Designing a minibinder against RsmD

A helical glutamate, with three of the starting binder's nonpolar side chains gathered against it, was the most distinctive residue of this site. It belonged to RsmD, the bacterial methyltransferase that modifies a guanine in 16S rRNA.

Target sequence: MRIIAGRWRGRPLIAPQGQATRPTSDRTREALFSMLASRIGSFEGLAVADVCAGTGALGLEALSRGAARCTFVERDRAAVEALRANIAKLGAEAEVRAIAAESFAGGAYDLVLIDPPYGTGLGQKVLPAIGLAPGGWASIETARDEAVAVPGFTVEAERVHGKARITLLRSAP

Starting 66-residue minibinder: DYDDYGAGDLDDEIYKQFDPETVRLLRLDRRLTAARRAPDTPETRARRARVKAKMEAARDKAFANQ

Co-folded model of the target and the binder:
Amino acid sequence: MRIIAGRWRGRPLIAPQGQATRPTSDRTREALFSMLASRIGSFEGLAVADVCAGTGALGLEALSRGAARCTFVERDRAAVEALRANIAKLGAEAEVRAIAAESFAGGAYDLVLIDPPYGTGLGQKVLPAIGLAPGGWASIETARDEAVAVPGFTVEAERVHGKARITLLRSAP
Amino acid sequence: DYDDYGAGDLDDEIYKQFDPETVRLLRLDRRLTAARRAPDTPETRARRARVKAKMEAARDKAFANQ
Repeated sequence: MRIIAGRWRGRPLIAPQGQATRPTSDRTREALFSMLASRIGSFEGLAVADVCAGTGALGLEALSRGAARCTFVERDRAAVEALRANIAKLGAEAEVRAIAAESFAGGAYDLVLIDPPYGTGLGQKVLPAIGLAPGGWASIETARDEAVAVPGFTVEAERVHGKARITLLRSAP
Repeated sequence: DYDDYGAGDLDDEIYKQFDPETVRLLRLDRRLTAARRAPDTPETRARRARVKAKMEAARDKAFANQ
């Protein structure tokens, strides 16, 4: 697993032993960021939340592309340590919240990235509590057969890419 | 010296999932985090600077081995 673009392009990300880096995972992240770039234009200066962050691949990609800061939310001990190692290795500007995604609320984020375990509906459950700034975007990844609908949000784009479904959302008017 | 201690013990099961250079980086990160929480005095500022310098050196070494 590697950073795709920006100031850290090509840099490998640390993962716990036994977690394979897959080309499909890199391609799904590339598809997500292509969709985001076409809608947001620039990542410069954005406040980002990476929820269910894992190794931090999504939030670190946003930072690499110019985001100002990222809050990472992850509760798994091994994942949190991989994330901290990646932040330290890159010198990234980041906050790590070692808590359950369900406990994360508030803030004012320009971009909220949510990659929950497939089949759980966790992204849909937690998004409403997270503070999405005016004009902000949210992304939820699910399995390809899991459509996303969140009360109070409009689905602006949806794409199936391999085994993943990427859904982009904004607060409803 | 306060900055010579780790931020506490990490679970050995978790550390087994990473290579030694990553574990070194994690230990330095925990030390820096703990140092940043200390009361702001000339001594604790100097300690934070020393741990930060060790972190930067460890980061540079990791790059050289890529």

All structures and all effects of sequence changes described here were computed, and none was measured. Each candidate was made from the best design so far, the parent, and compared with it.

The first candidate had asparagine in place of binder Gln17, which lay against target Pro16 and shared a backbone hydrogen bond with target Gln17. Introduced into this binder, asparagine was a large setback for predicted binding. No reliable pose emerged; perhaps the shorter side chain covered the proline poorly or unsettled the end of the first helix.

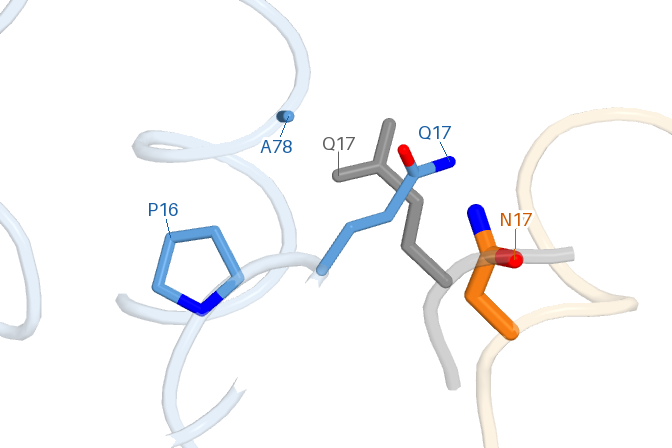
Asparagine (orange) in place of binder Gln17 (gray), with target Pro16, Gln17 and Ala78 (blue). Only one of the repeated predictions is pictured each time, with dashes for its possible hydrogen bonds; the text follows the consensus of the predictions, so the two can differ.

Next came isoleucine in place of Ala62, on the binder's third helix and without a steady target contact. With this replacement the modelled interaction was reinforced, and the candidate became the parent. The isoleucine reached target Lys89, probably supplying nonpolar surface that alanine lacked. Elsewhere, binder Asp29 formed a salt bridge with target Arg84, and binder Arg30 formed one with target Glu81 while approaching the like charge of Arg84.

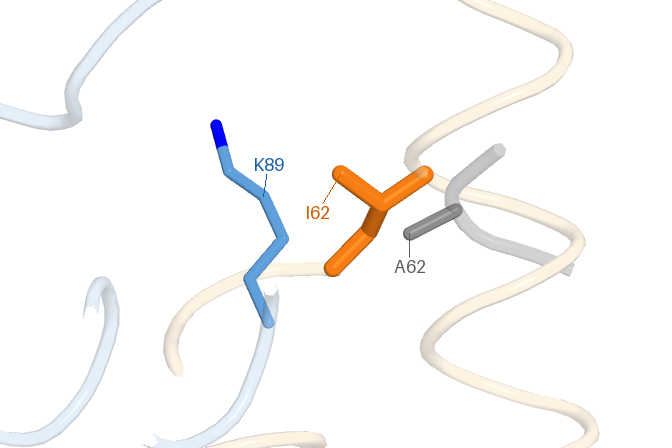
Isoleucine in place of binder Ala62, with target Lys89.

Isoleucine was then tried in place of binder Arg59, which rested on target Ala88 and Lys89. It appeared to impair predicted binding severely. The binder could not be placed with confidence, suggesting that this parent relied on the arginine to seat its third helix.

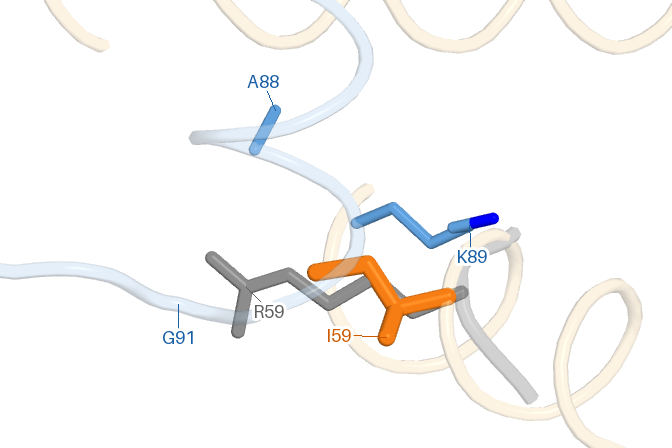
Isoleucine in place of binder Arg59, laid onto the parent's pose, with target Ala88, Lys89 and Gly91.

Valine in place of Gln66 changed the binder's last residue, which touched target Pro12 and hydrogen-bonded to target Lys89. This was a setback for computed binding, and glutamine stayed. Valine held neither contact, presumably because it was shorter and had no side-chain amide.

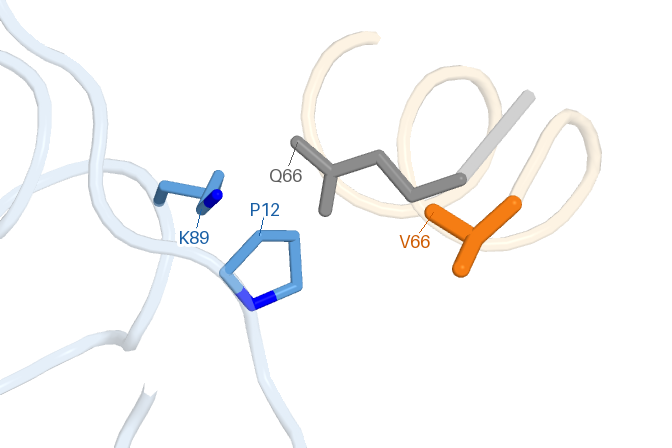
Valine in place of binder Gln66, with target Pro12 and Lys89.

One candidate combined phenylalanine in place of binder Ile14, lysine in place of Gln17 and glutamate in place of Asp29. On the target, the isoleucine had touched Arg77, Ala78 and Glu81, the glutamine Pro16 and Gln17, and the aspartate Arg84. Due to these replacements, the predicted interaction was badly undermined, leaving no dependable pose. The ring may have crowded the target helix, but no single replacement could be blamed.

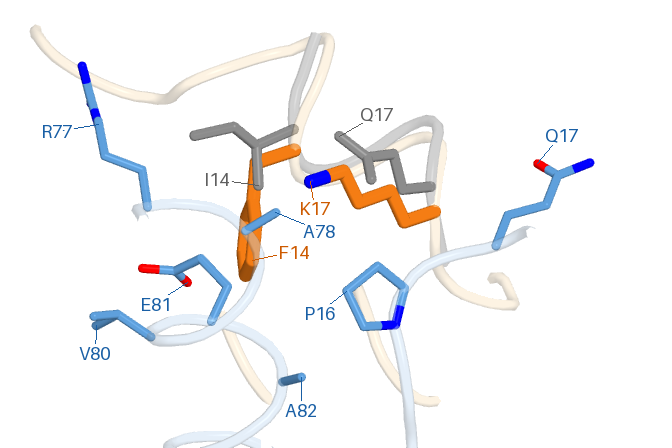
Lysine and phenylalanine in place of binder Gln17 and Ile14, laid onto the parent's pose, with target residues including Pro16, Arg77 and Glu81.

Glutamate went in place of binder Phe63, whose ring lay against target Arg11. It appeared to improve modelled binding and was carried forward. The glutamate formed a salt bridge with that arginine, although binder Ile62 lost its contact with target Lys89. An acid probably suited this basic patch better than a ring did.

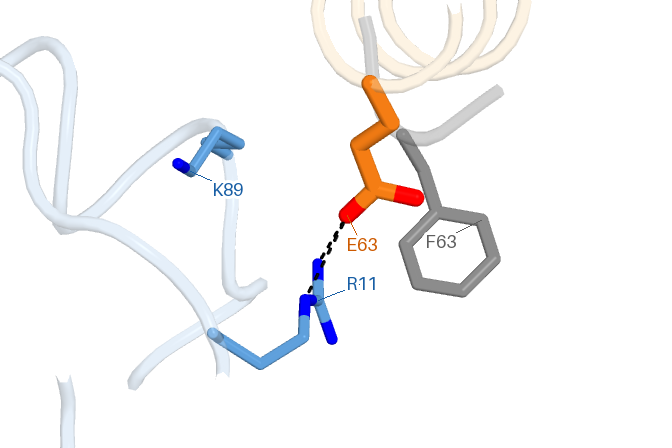
Glutamate in place of binder Phe63, with target Arg11 and Lys89.

The following candidate had leucine in place of binder Phe18, histidine in place of Arg59 and leucine in place of Glu63. The phenylalanine, in a loop, had nestled among target Ile14, Ala15, Pro16, Glu81 and Ala82. The arginine had touched target Lys89 and hydrogen-bonded to the Ala88 backbone, and the glutamate had paired with target Arg11. Together these were a major setback for predicted binding. No trustworthy pose remained, plausibly because packing and polar contacts were disturbed at once.

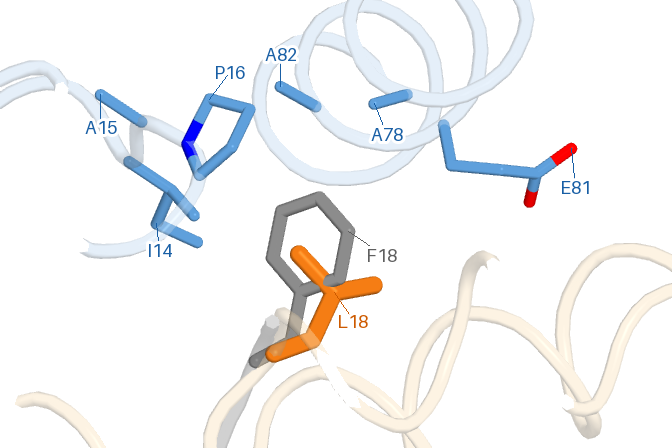
Leucine in place of binder Phe18, laid onto the parent's pose, with target residues including Ile14, Pro16 and Glu81.

Isoleucine in place of binder Arg59 came up again, removing the side chain that met the backbone of target Ala88 and lay along Lys89. This time the computed interaction was reinforced, giving a new parent. The isoleucine kept the lysine contact, binder Ile62 reached target Ile14, and binder Glu63 settled against target Arg11 and Pro12. Binder Arg30 also no longer sat close to target Arg84. Only Glu63 distinguished this from the earlier attempt, so its salt bridge may have secured the helix and made the arginine dispensable.

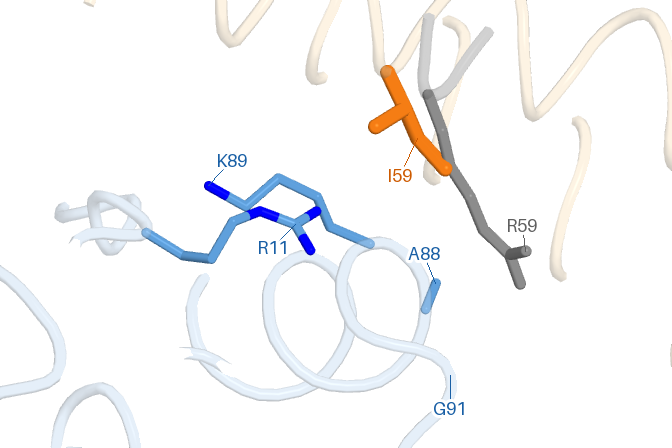
Isoleucine in place of binder Arg59, with target Arg11, Ala88, Lys89 and Gly91.

Proline in place of Tyr2 altered the binder's opening loop at a position with no steady target contact. It appeared to have little effect on predicted binding and was not kept. Proline found no partner either, which probably explained the result. Binder Asp12 gained a salt bridge with target Arg77, while binder Ile14 lost contact with target Ala78 and Glu81.

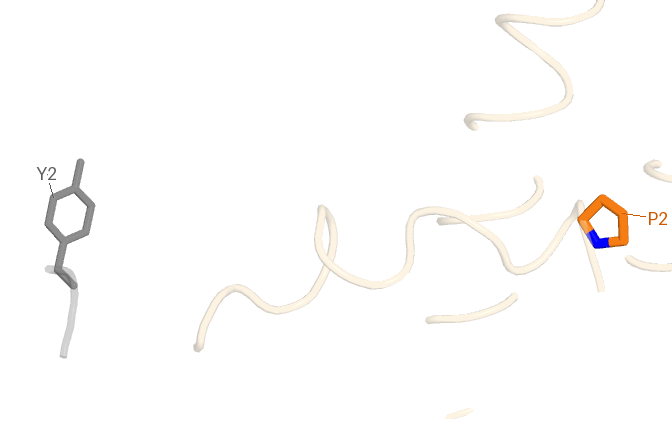
Proline in place of binder Tyr2, with the parent laid onto the new pose and no target residue near enough to draw.

Valine in place of binder Ala58 enlarged a third-helix residue that did not consistently touch the target. This was a neutral change for modelled binding, and the parent stood. Valine stayed out of contact too. Binder Tyr15 lost a hydrogen bond to target Glu81 and binder Ile62 left target Ile14, apparently at little cost.

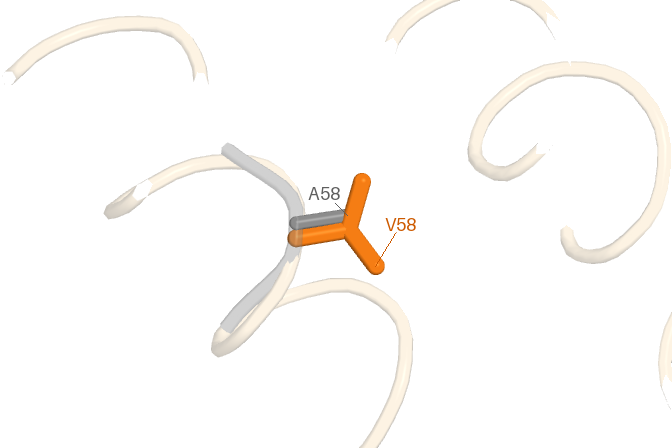
Valine in place of binder Ala58, with no target residue near enough to draw.

Another candidate carried proline in place of binder Asp12, serine in place of Asp19 and alanine in place of Arg37, all without lasting target contacts. The predicted interaction was essentially undisturbed, and none was retained. Binder Asp11 came to touch target Arg77, but the new residues remained off the interface, the likely reason for their tolerance.

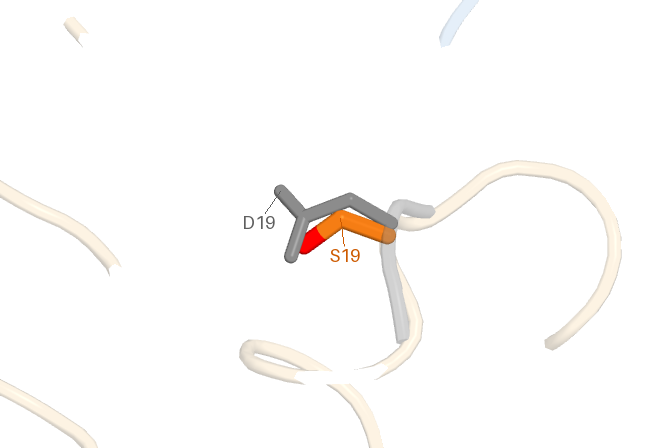
Serine in place of binder Asp19, with no target residue close enough to show.

Phenylalanine in place of binder Gln17 came with serine in place of Asp19 and glutamine in place of Thr33. Only the first position had engaged the target, at Pro16 and Gln17. The set appeared to leave computed binding about the same and was not adopted. Phenylalanine preserved both the proline contact and the backbone hydrogen bond, although binder Tyr15 lost its bond to target Glu81. Given the asparagine result, reach and backbone shape probably mattered more here than an amide.

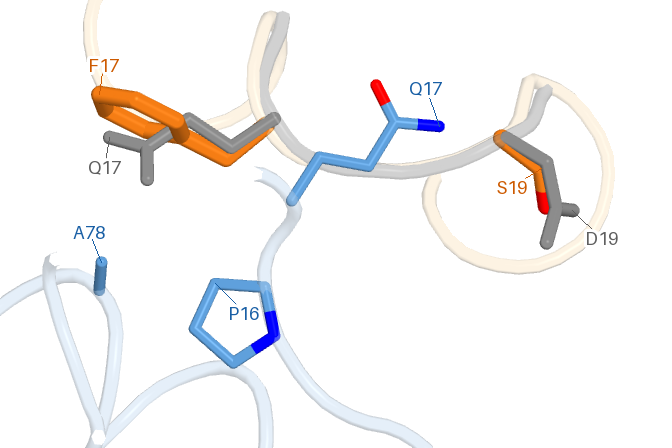
Phenylalanine and serine in place of binder Gln17 and Asp19, with target Pro16, Gln17 and Ala78.

Then came asparagine in place of binder Asp29, glutamate in place of Arg30 and glutamine in place of Glu63. The aspartate had touched target Ala88, the arginine had paired with target Glu81, and Glu63 by now bridged target Arg11 and Lys89. In this binder, the combination was a large setback for predicted binding. The new glutamate made no steady contact, and both amides only grazed the target. The contacts of binder Tyr15 and Ile62 suffered too, with the Glu81 hydrogen bond and the packing on target Ile14 gone. Lost charge pairing was the likely cause, though the replacements could not be separated.

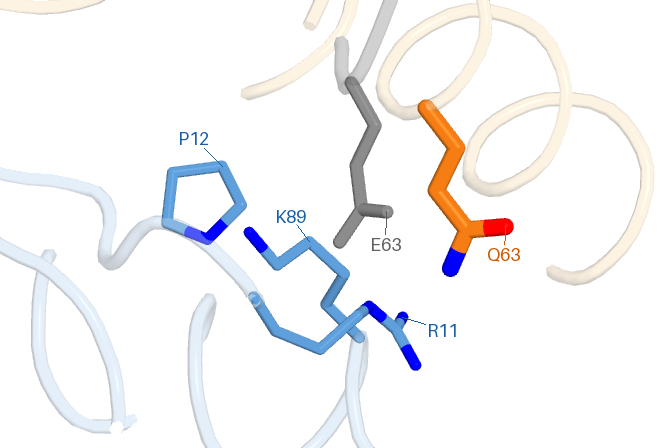
Glutamine in place of binder Glu63, with target Arg11, Pro12 and Lys89.

Leucine in place of binder Phe18 was next joined by tyrosine in place of Leu25 and lysine in place of Glu63. On the target, the old residues had respectively met Ile14, Pro16, Glu81 and Ala82; Ala85, Ala88 and Lys89; and Arg11, Pro12 and Lys89. The modelled interaction was severely undermined, with no convincing pose. Lysine facing a basic patch could have been responsible, as could either change in packing.

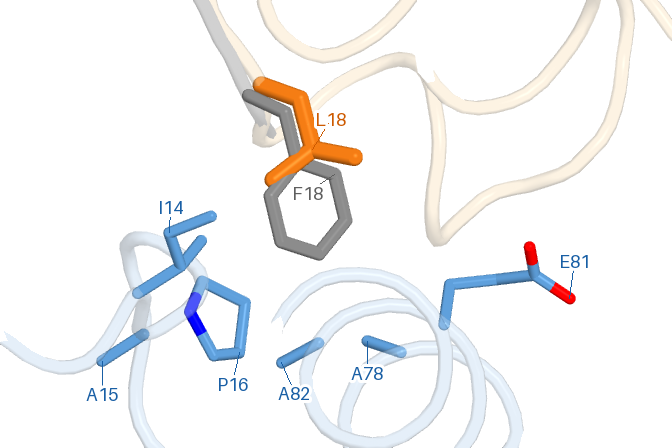
Leucine in place of binder Phe18, laid onto the parent's pose, with target residues including Ile14, Pro16 and Ala82.

Glycine in place of binder Thr22 removed a side chain that touched target Ile14. It appeared to impair predicted binding greatly, and the binder's placement became uncertain. Glycine probably both gave up that packing and loosened the second helix.

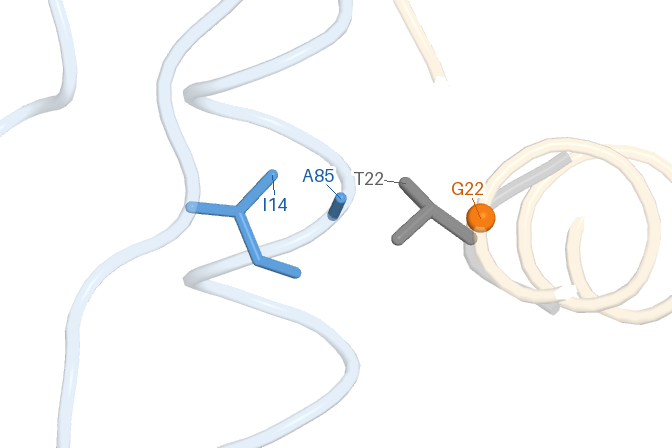
Glycine in place of binder Thr22, laid onto the parent's pose, with target Ile14 and Ala85.

Tyrosine went in place of binder Ile59, which leaned on target Lys89. It was a large setback for computed binding, and isoleucine stayed. No reliable pose was found; the ring may have been too bulky and rigid for the space.

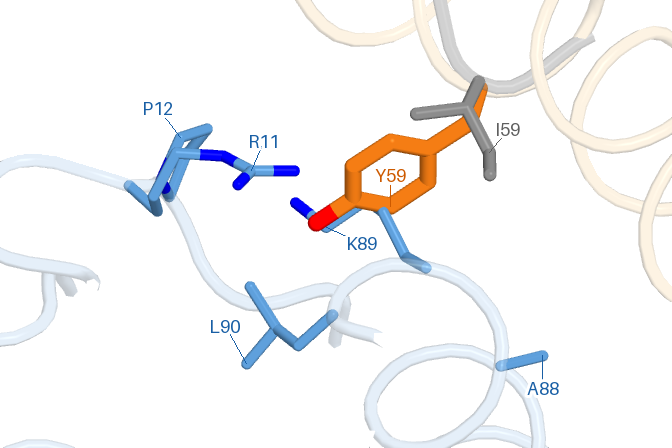
Tyrosine in place of binder Ile59, laid onto the parent's pose, with target residues including Arg11, Ala88 and Lys89.

A further candidate had alanine in place of binder Tyr15, aspartate in place of Glu21 and valine in place of Ile59. The tyrosine had touched and hydrogen-bonded to target Glu81, the glutamate had no steady partner, and the isoleucine met target Lys89. Due to these replacements, the predicted interaction was reinforced, and all three were kept. Valine held the lysine contact, while the alanine and aspartate made no steady contact. Binder Leu10 now reached target Glu81, and binder Asp11 reached target Arg77. Removing the tyrosine may have let that stretch approach, but no replacement was tested alone.

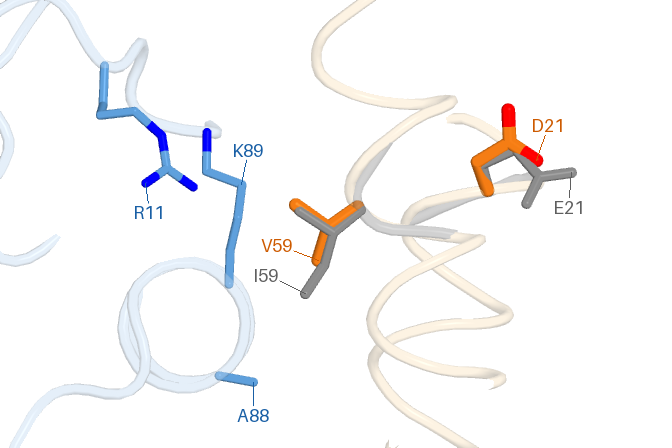
Valine and aspartate in place of binder Ile59 and Glu21, with target Arg11, Ala88 and Lys89.

That candidate was the best overall, with a confidently modelled interface and far better predicted binding than the start. It carried the new residues Ala15, Asp21, Val59, Ile62 and Glu63.

Final sequence: DYDDYGAGDLDDEIAKQFDPDTVRLLRLDRRLTAARRAPDTPETRARRARVKAKMEAAVDKIEANQ

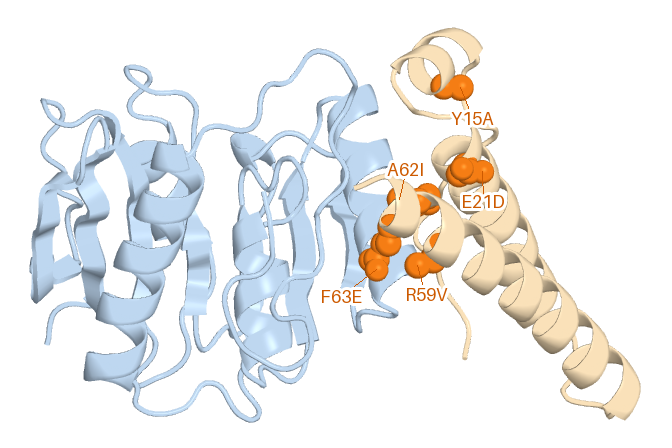
The final complex, with the target pale blue, the binder pale orange and side chains that differ from the start as orange spheres.

The predictions favored a largely nonpolar centre, with binder Ile14, Phe18, Leu25 and Leu26 along the target helix from Arg77 to Lys89, and binder Thr22 against target Ile14. Binder position 17 accepted glutamine or phenylalanine over target Pro16. Around this centre they favored complementary charges, most clearly binder Glu63 between target Arg11 and Lys89, accompanied by binder Arg30 at target Glu81 and binder Asp11 at target Arg77. Toward the binder's end they preferred isoleucine at 62, glutamine at 66 and, once Glu63 was present, a compact branched side chain at 59. They disfavored asparagine at 17, glycine at 22, tyrosine at 59 and valine at 66, along with combinations that shrank Phe18 or removed the acid at 63.